The target is a DUF493 family protein from a Bdellovibrionales bacterium, or possibly one domain of it.

Target sequence: MTKSRYTGDHSKFKSVLEAEYTWPADYMFKFIVPKDSVPKVEAMFPHHPISFRNSRNGNYISATITIRADSADLIIAIYEKASHIKGLIAL

Starting minibinder: GAELFLEQLESFLDNFKNEEIKQDFKRFVSAFKAGDLESLITYYNDFYSALEDEKKKLKESGEDEELIEEVELYIEALEIFMEEYLEKVKAKQ

Structure prediction before any mutation:
């Protein structure tokens, strides 16, 4: 029962990033997480401001982070790290 | 981005024994990739309604609280995804 959403072959996603961006570039991450996972998201971005917004139902938190990325590989590594956060959805 | 979200959502739909919701999703994705805004809105509404129906079925069965919570999370994420996409489309017009 292995899920491979953020692990394994990222080559298609990398191709999309290379088509959309010229590095270095500002890249915006938006994650939807359970409230209990906020500290884990904060730990991923210790040197960047994080914009948090409550959901309409109050059951989750939307986190928006913009970073200056030097490569698609950095973006992919961040998504890989985020994939270990239970209940996280990447937009 | 969009591709990651749609892949996550596609994988999530495997939790349902409902081939119709997967077909609704595929129509939604196809309209999104084609840039066909009229079809996209129609298929978004169809898919959104299918997710709400699955949530209702789960609540009525009284089982699987974690799955109910996850469906609610994906419905909220889908709303945000569509709002941001439509804003981008308006900005280009």
């Amino acid at each position: 029962m292995t899920k491979s959403r953020y692990t394994g072959d990222h080559s298609k996603f990398k191709s999309v990033l290379e088509a959309e961006y010229t590095w270095p570039a500002d890249y915006m991450f938006k994650f939807i997480v359970p409230k209990d996972s906020v500290p884990k998201v904060e730990a991923m971005f210790p040197h960047h401001p994080i914009s948090f917004r409550n959901s309409r139902n109050g059951n989750y938190i939307s986190a928006t982070i913009t970073i200056r990325a030097d490569s698609a590989d950095l973006i992919i590594a961040i998504y890989e790290k985020a994939s270990h956060i239970k209940g996280l959805i990447a937009l | 981005g969009a591709e990651l979200f749609l892949e996550q959502l596609e994988s999530f739909l495997d939790n349902f024994k409902n081939e119709e919701i997967k077909q609704d999703f595929k129509r939604f994705v196809s309209a999104f990739k084609a840039g066909d805004l009229e079809s996209l809105i129609t298929y978004y509404n169809d898919f959104y309604s299918a997710l709400e129906d699955e949530k209702k079925k789960l609540k009525e069965s009284g089982e699987d609280e974690e799955l109910i919570e996850e469906v609610e999370l994906y419905i909220e994420a889908l709303e945000i995804f569509m709002e941001e996409y439509l804003e981008k489309v308006k900005a280009k017009q």

The target's site combines hydrophobic side chains, including F13, I32, Y79, I89 and L91, with polar ones such as K30, R56 and N57. The binder meets it mainly with helices 1 and 4. All structures here are models, so every effect on binding is a prediction, not a measurement. Each step makes one or two swaps in the working design, the best so far, and is compared with it.

## Step 1: G1S

The binder's first residue, G1, hydrogen-bonds through its backbone to target Y79. What does G1S do?

Result: Predicted affinity increases, and S1 joins the working design. It rests against target F13 and forms a backbone-to-backbone hydrogen bond with target L91. Serine is less flexible than glycine and may help settle the chain's tip.

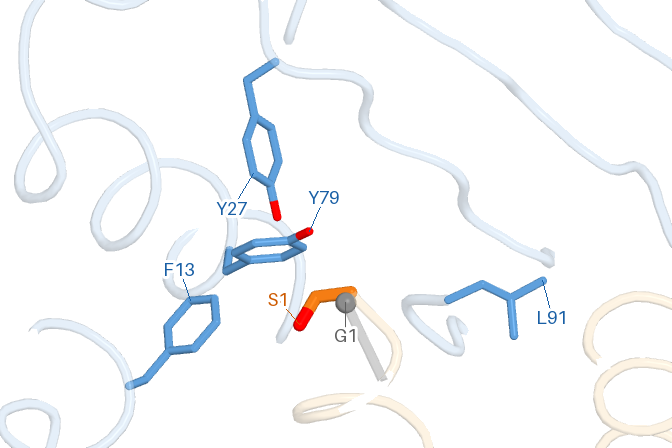
G1S near target F13, Y27, Y79 and L91, with the old side chain gray, the new one orange and target residues blue. In every panel, a dashed line is a polar contact in that particular model; the description keeps to bonds found in a majority of the models.

## Step 2: F5M and E79F

Binder F5 lies against target I89 and L91, while binder E79 forms a salt bridge with target R56. How do F5M and E79F fare together?

Result: The pair is predicted to be damaging and is dropped. M5 keeps only the L91 contact, and F79 leans on R56 without pairing with its charge. Either loss could be responsible.

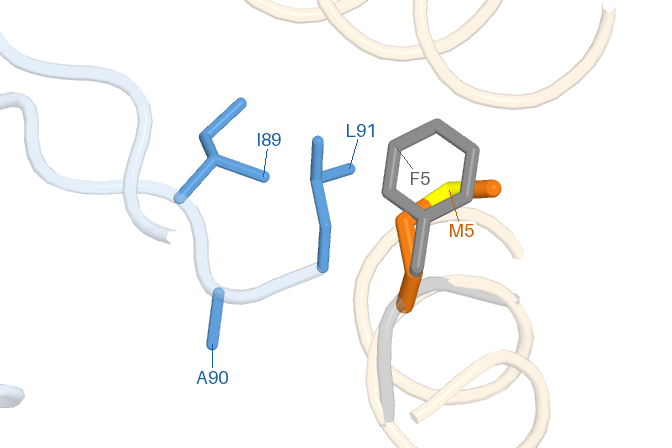
F5M beside target I89, A90 and L91.

## Step 3: L4V

Binder L4 touches the target's aromatic Y6, F13 and Y79. What happens with the shorter side chain of L4V?

Result: The swap is predicted to be advantageous and is kept. V4 holds F13 and Y79, and binder E3 now reaches F13, although binder E79 loses its salt bridge. A compact hydrophobic group may let helix 1 sit more comfortably.

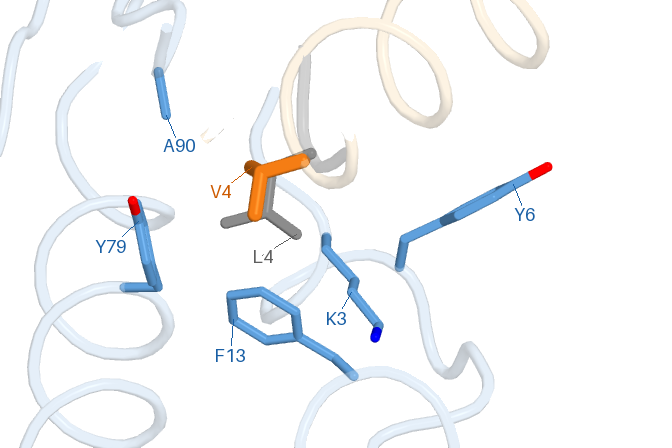
L4V among target Y6, F13, Y79 and A90.

## Step 4: E72D

Binder E72 only grazes target Y60. Does shortening it with E72D matter?

Result: The swap is predicted to be tolerated, with no real gain, so E72 stays. D72 has the same charge and the same faint contact, as might suit a peripheral position.

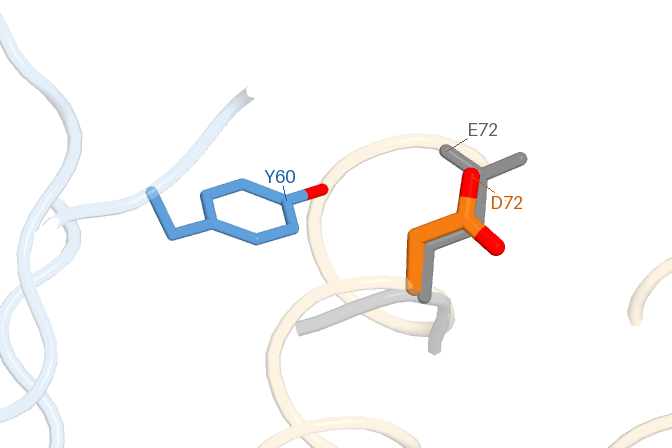
E72D beside target Y60.

## Step 5: V4S and E76L

Binder V4 contacts target F13 and Y79. Binder E76 touches target S55 and hydrogen-bonds to N57 and the R56 backbone. What follows from V4S with E76L?

Result: Predicted affinity decreases sharply, and both are discarded. S4 has no lasting target contact, and L76 retains S55 but neither hydrogen bond. A polar group facing aromatic rings and a greasy one facing a polar loop are both plausible causes.

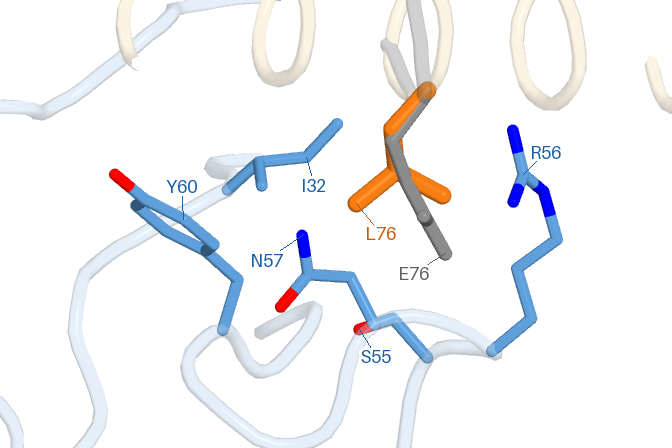
E76L near target S55, R56, N57 and Y60.

## Step 6: E3D

Binder E3 rests against target F13. What is the effect of E3D?

Result: Predicted affinity is essentially unchanged, and E3 remains. D3 merely brushes target V16, while binder E79 regains its salt bridge with target R56. The glutamate's contact with F13 may be worth little.

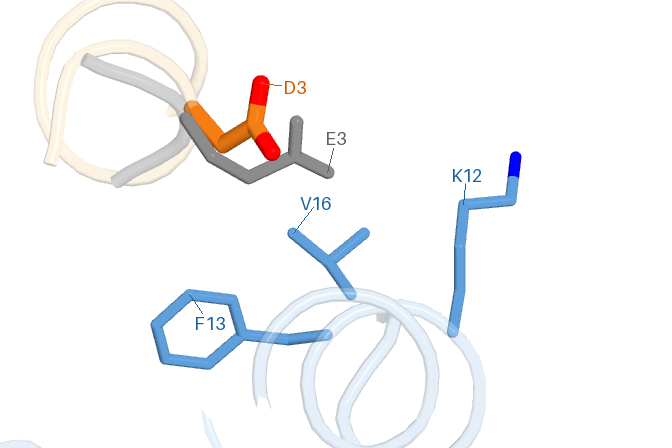
E3D near target K12, F13 and V16.

## Step 7: E72K and L73F

Binder E72 skims target Y60, and binder L73 sits against target Y60, G87 and I89. How does the design respond to E72K with L73F?

Result: Predicted affinity decreases, so neither is kept. K72 makes no consistent contact. F73 touches target V33, Y60 and I89, but binder I80 parts from target I32. The ring may prop helix 4 away, though the charge reversal could also contribute.

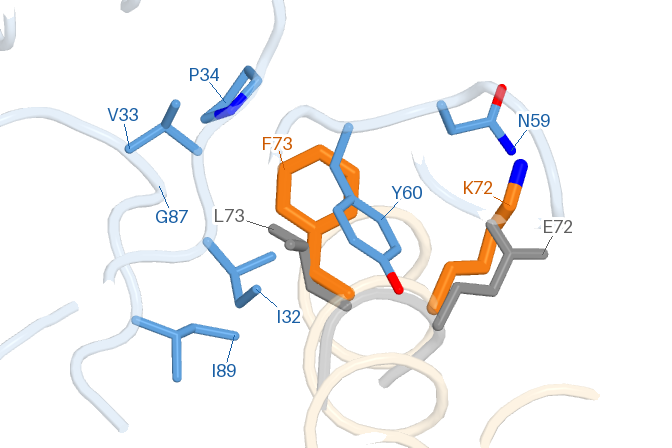
L73F and E72K near target I32, V33, Y60 and I89.

## Step 8: E72D and L73Y

The same binder residues start at target Y60, with L73 also reaching G87 and I89. What about E72D with L73Y?

Result: This pair is predicted to be damaging and is set aside. D72 is out of contact, Y73 touches only Y60, and binder I80 again loses target I32. Since E72D alone is tolerated, the bulky tyrosine is the likely cause.

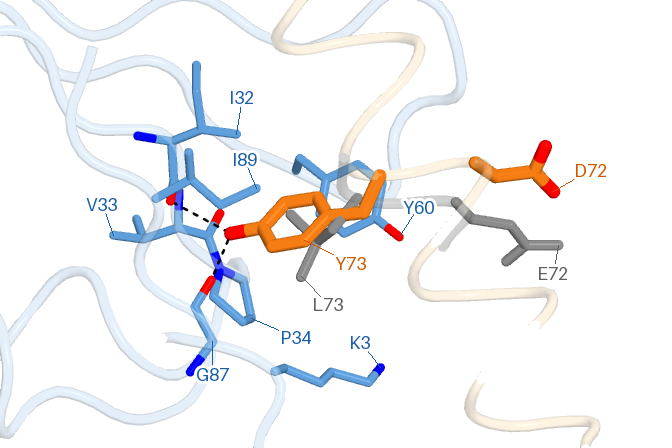
L73Y and E72D near target I32, Y60, G87 and I89.

## Step 9: F5I

Binder F5 covers target I89 and L91. What does branched isoleucine do there, in F5I?

Result: The swap is predicted to be tolerated but is not adopted. I5 only skims target I89, A90 and L91, and helix 4 loses some hydrophobic contacts. New hydrogen bonds from binder E69 to target N57 and Y60 may compensate.

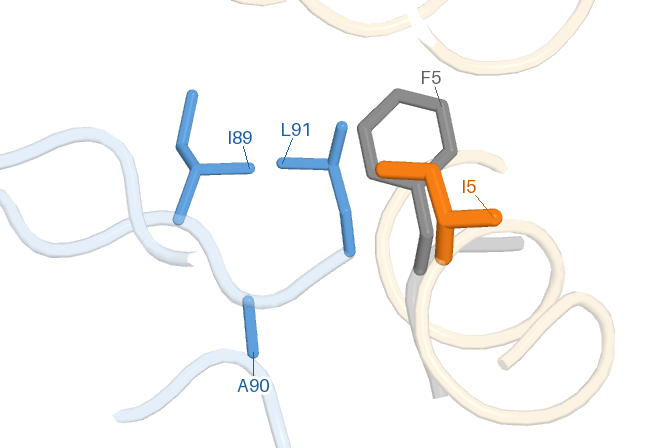
F5I beside target I89, A90 and L91.

## Step 10: F5R and E72Q

Binder F5 meets target I89 and L91, and binder E72 lies at the edge of target Y60. How do F5R and E72Q fare?

Result: Predicted affinity decreases steeply, and the pair is rejected. The binder sits differently, and its S1 loses target F13 and L91. R5 still touches L91 and hydrogen-bonds to target Y27 and the M28 and L91 backbones, while Q72 remains peripheral. A charge on this hydrophobic patch is the likelier culprit, though it is not tested alone.

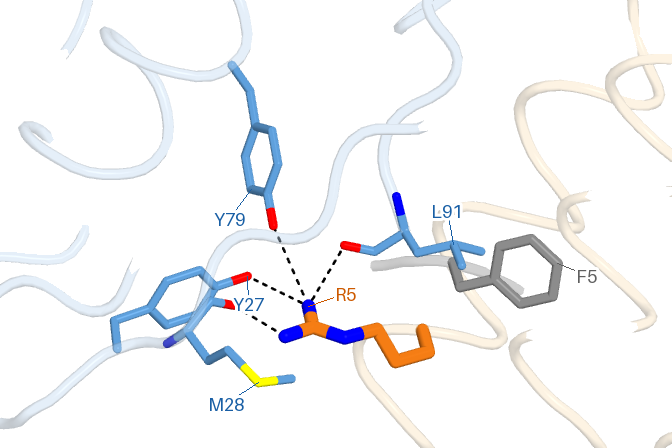
F5R near target Y27, M28, Y79 and L91, with the old binder laid onto the new pose.

## Step 11: E3M and E84D

Binder E3 touches target F13, and binder E84 both lies against target K30 and forms a salt bridge with it. What comes of E3M with E84D?

Result: The combination is predicted to be advantageous, and both swaps carry forward. M3 contacts target K12 and F13, D84 preserves the salt bridge, and binder E79 pairs with target R56 again. Methionine probably suits the ring and the lysine's carbon chain, but the gain belongs to the pair.

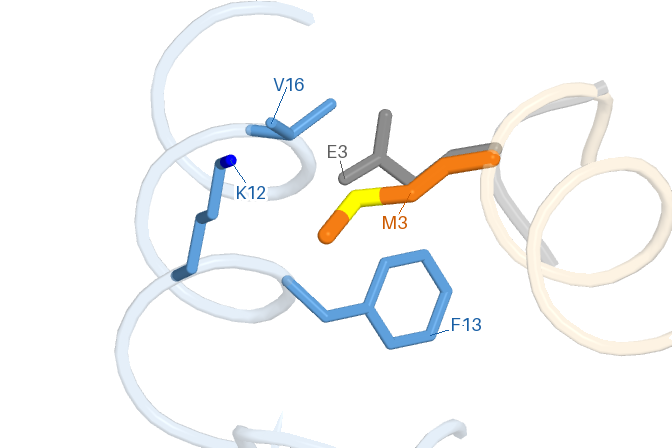
E3M near target K12, F13 and V16.

## Step 12: F5W and Y74H

Binder F5 and Y74 both contact target I89, and F5 also reaches L91. What happens when F5W and Y74H change both rings?

Result: The pair is predicted to be severely damaging and is discarded. Both new rings keep those contacts, and W5 adds a backbone hydrogen bond with target A90, though binder Q8 no longer nestles against A90. These contacts do not explain so large a drop. Tryptophan's bulk or histidine's polarity might.

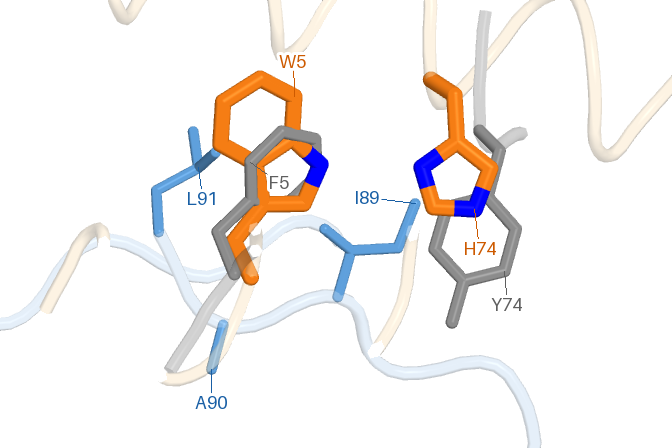
F5W and Y74H around target I89, A90 and L91.

## Step 13: D14K and L73G

Binder D14 makes no regular target contact, while binder L73 now lies against target I32, Y60 and I89. What do D14K and L73G do together?

Result: Predicted affinity increases, and both enter the working design. K14 stays off the interface, and G73 only brushes leucine's former partners, so no new contact explains the gain. Relief of crowding would fit the results with aromatic rings at 73, but the charge change at 14 may also matter.

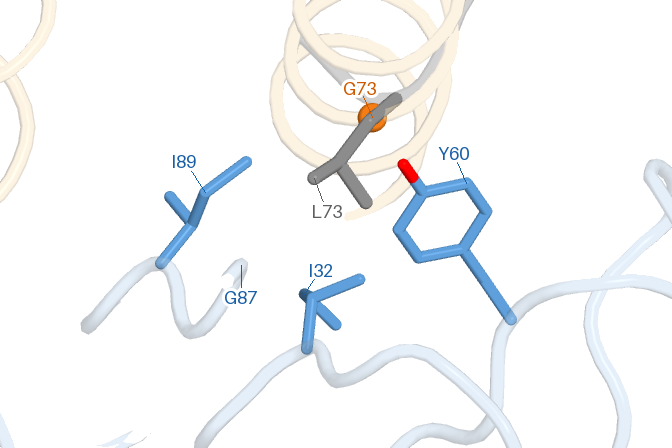
L73G near target I32, Y60, G87 and I89.

## Step 14: D24A and E66D

Binder D24 is off the interface, and binder E66 just reaches target K86. Do D24A and E66D make a difference?

Result: Predicted affinity holds about level, and neither is retained. Neither new residue engages the target, which probably explains it, although the backbone of binder G73 gains a hydrogen bond to target Y60.

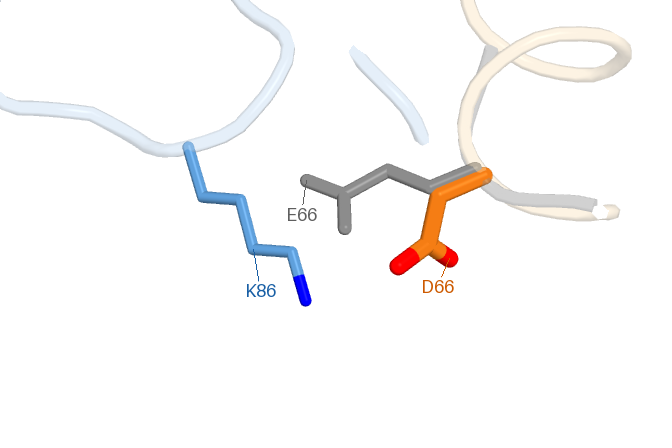
E66D near target K86.

## Step 15: S11D and E72D

Binder S11 has no lasting target partner, and binder E72 grazes target N57 and Y60. What is the effect of S11D with E72D?

Result: The swaps are predicted to be tolerated, and the working design stays as it is. D11 finds no partner and D72 keeps the same light contacts, so the interface seems little affected.

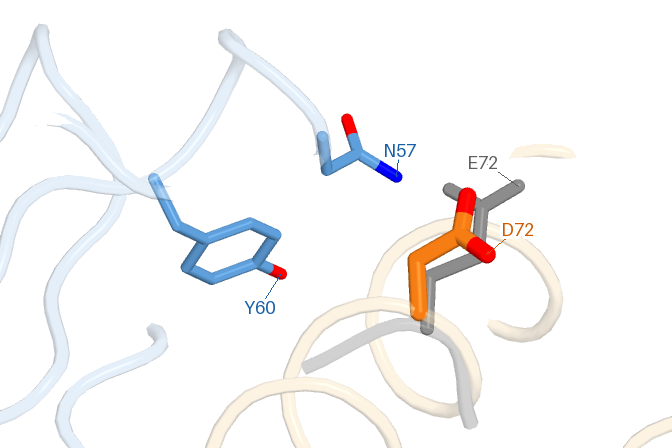
E72D beside target N57 and Y60.

## Step 16: S11D and E19Q

Neither binder S11 nor E19 consistently touches the target. How does S11D fare with E19Q?

Result: Predicted affinity hardly moves, and both are left out. The new residues also stay clear of the target, probably too far away for their charge changes to matter.

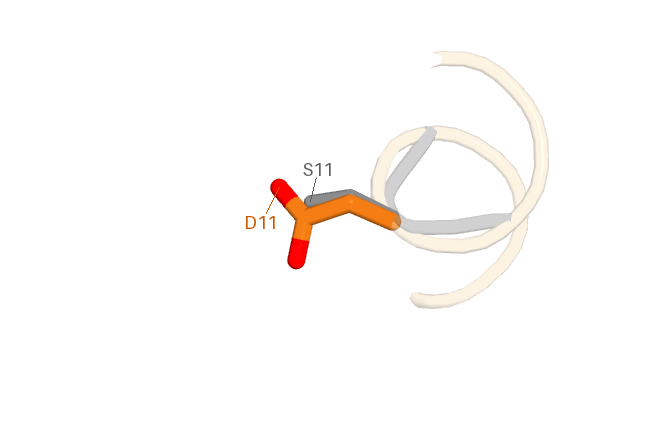
S11D, with no target residue close enough to be drawn.

## Step 17: D84P

Binder D84 forms a salt bridge with target K30. What does proline do in this helix, in D84P?

Result: The swap is predicted to be tolerated, though D84 is kept. P84 loses the bridge, while binder E83 gains one with target R53. The new pairing may offset the loss, or the K30 bridge may contribute little.

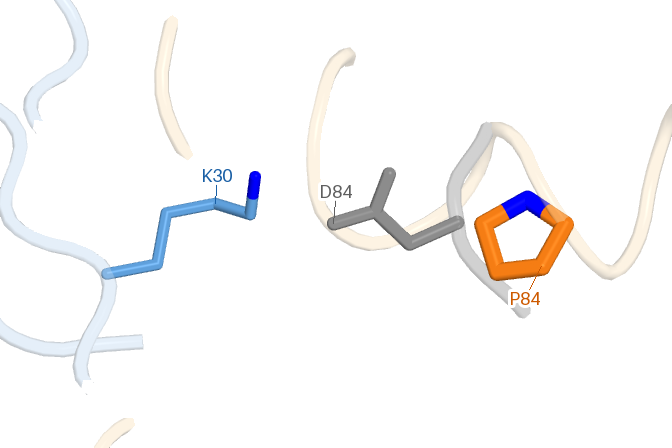
D84P near target K30.

## Step 18: F81Y

Binder F81 makes only glancing contact with target L91. What comes of the hydroxyl added by F81Y?

Result: Predicted affinity decreases, so F81 stays. Y81 touches L91 just as lightly, and binder A77 gains target I32, leaving the drop unexplained by contacts. The hydroxyl may be poorly accommodated in hydrophobic surroundings.

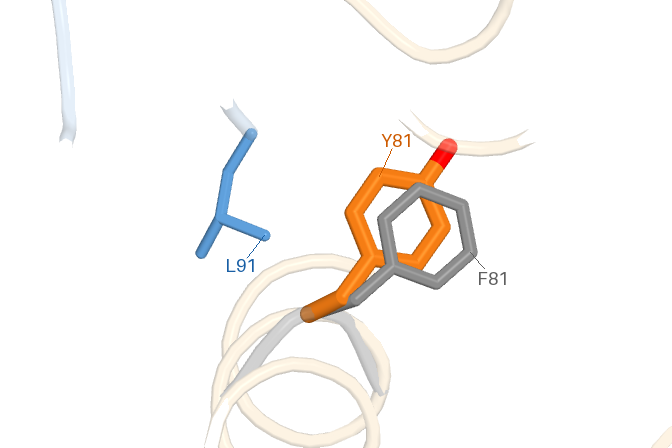
F81Y beside target L91.

## Step 19: E70R and E79Y

Binder E70 skims target K3 and Y60, and binder E79 forms a salt bridge with target R56. How do E70R and E79Y fare?

Result: The pair is predicted to be tolerated and is not carried forward. R70 makes no stable contact, and the new tyrosine lies against R56. That arginine gains a salt bridge from binder E76 and a hydrogen bond from binder Y48, which may replace the lost pairing.

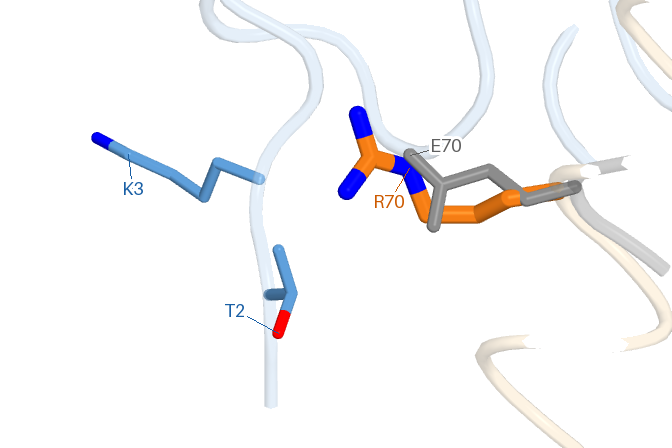
E70R near target T2 and K3.

## What this target wants

The best design is the one from step 13, carrying G1S, E3M, L4V, D14K, L73G and E84D. Its predicted affinity is far above that of the starting design, and its interface is modelled with confidence.

Final sequence: SAMVFLEQLESFLKNFKNEEIKQDFKRFVSAFKAGDLESLITYYNDFYSALEDEKKKLKESGEDEELIEEVEGYIEALEIFMEDYLEKVKAKQ

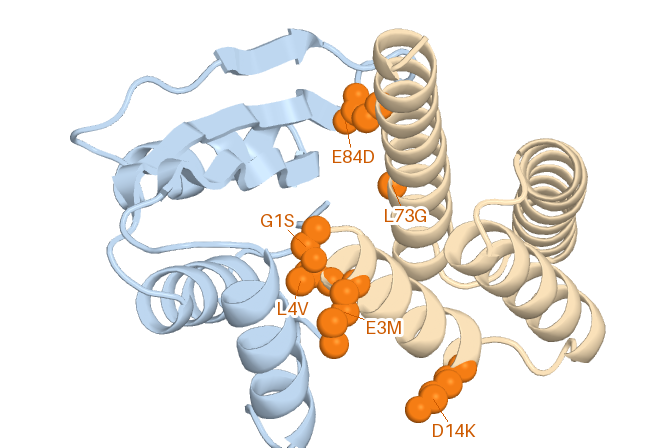
The final complex, with the target pale blue, the binder pale orange and side chains that differ from the start as orange spheres.

At the binder's N-terminal end, the predictions favor serine at 1, bonded through its backbone to target L91, and a compact hydrophobic valine at 4 against target F13 and Y79. Methionine at 3, favored as part of a pair, adds contact with target K12 and F13. Position 5 suits phenylalanine or isoleucine over target I89 and L91, with binder Q8 hydrogen-bonding to the target's A90 backbone.

Along helix 4, binder Y74, A77 and I80 cover the hydrophobic surface of target I89, I32 and L91. The predictions favor little bulk at 73, though glycine is only tested alongside D14K. Binder E76 supplies a hydrogen bond to the target's R56 backbone, while acids at 79, 83 and 84 pair with target R56 and K30. The bridges from 79 and 84 appear replaceable, and the swaps tried at 11, 19, 24, 66 and 70 change little.

The predictions argue against aromatic rings at binder position 73 and tyrosine at 81. They also disfavor V4S, E76L, Y74H and methionine, arginine or tryptophan at 5, each seen only with a second swap. Overall, they favor well-sized hydrophobic groups on the target's nonpolar patches and polar partners for its basic edge.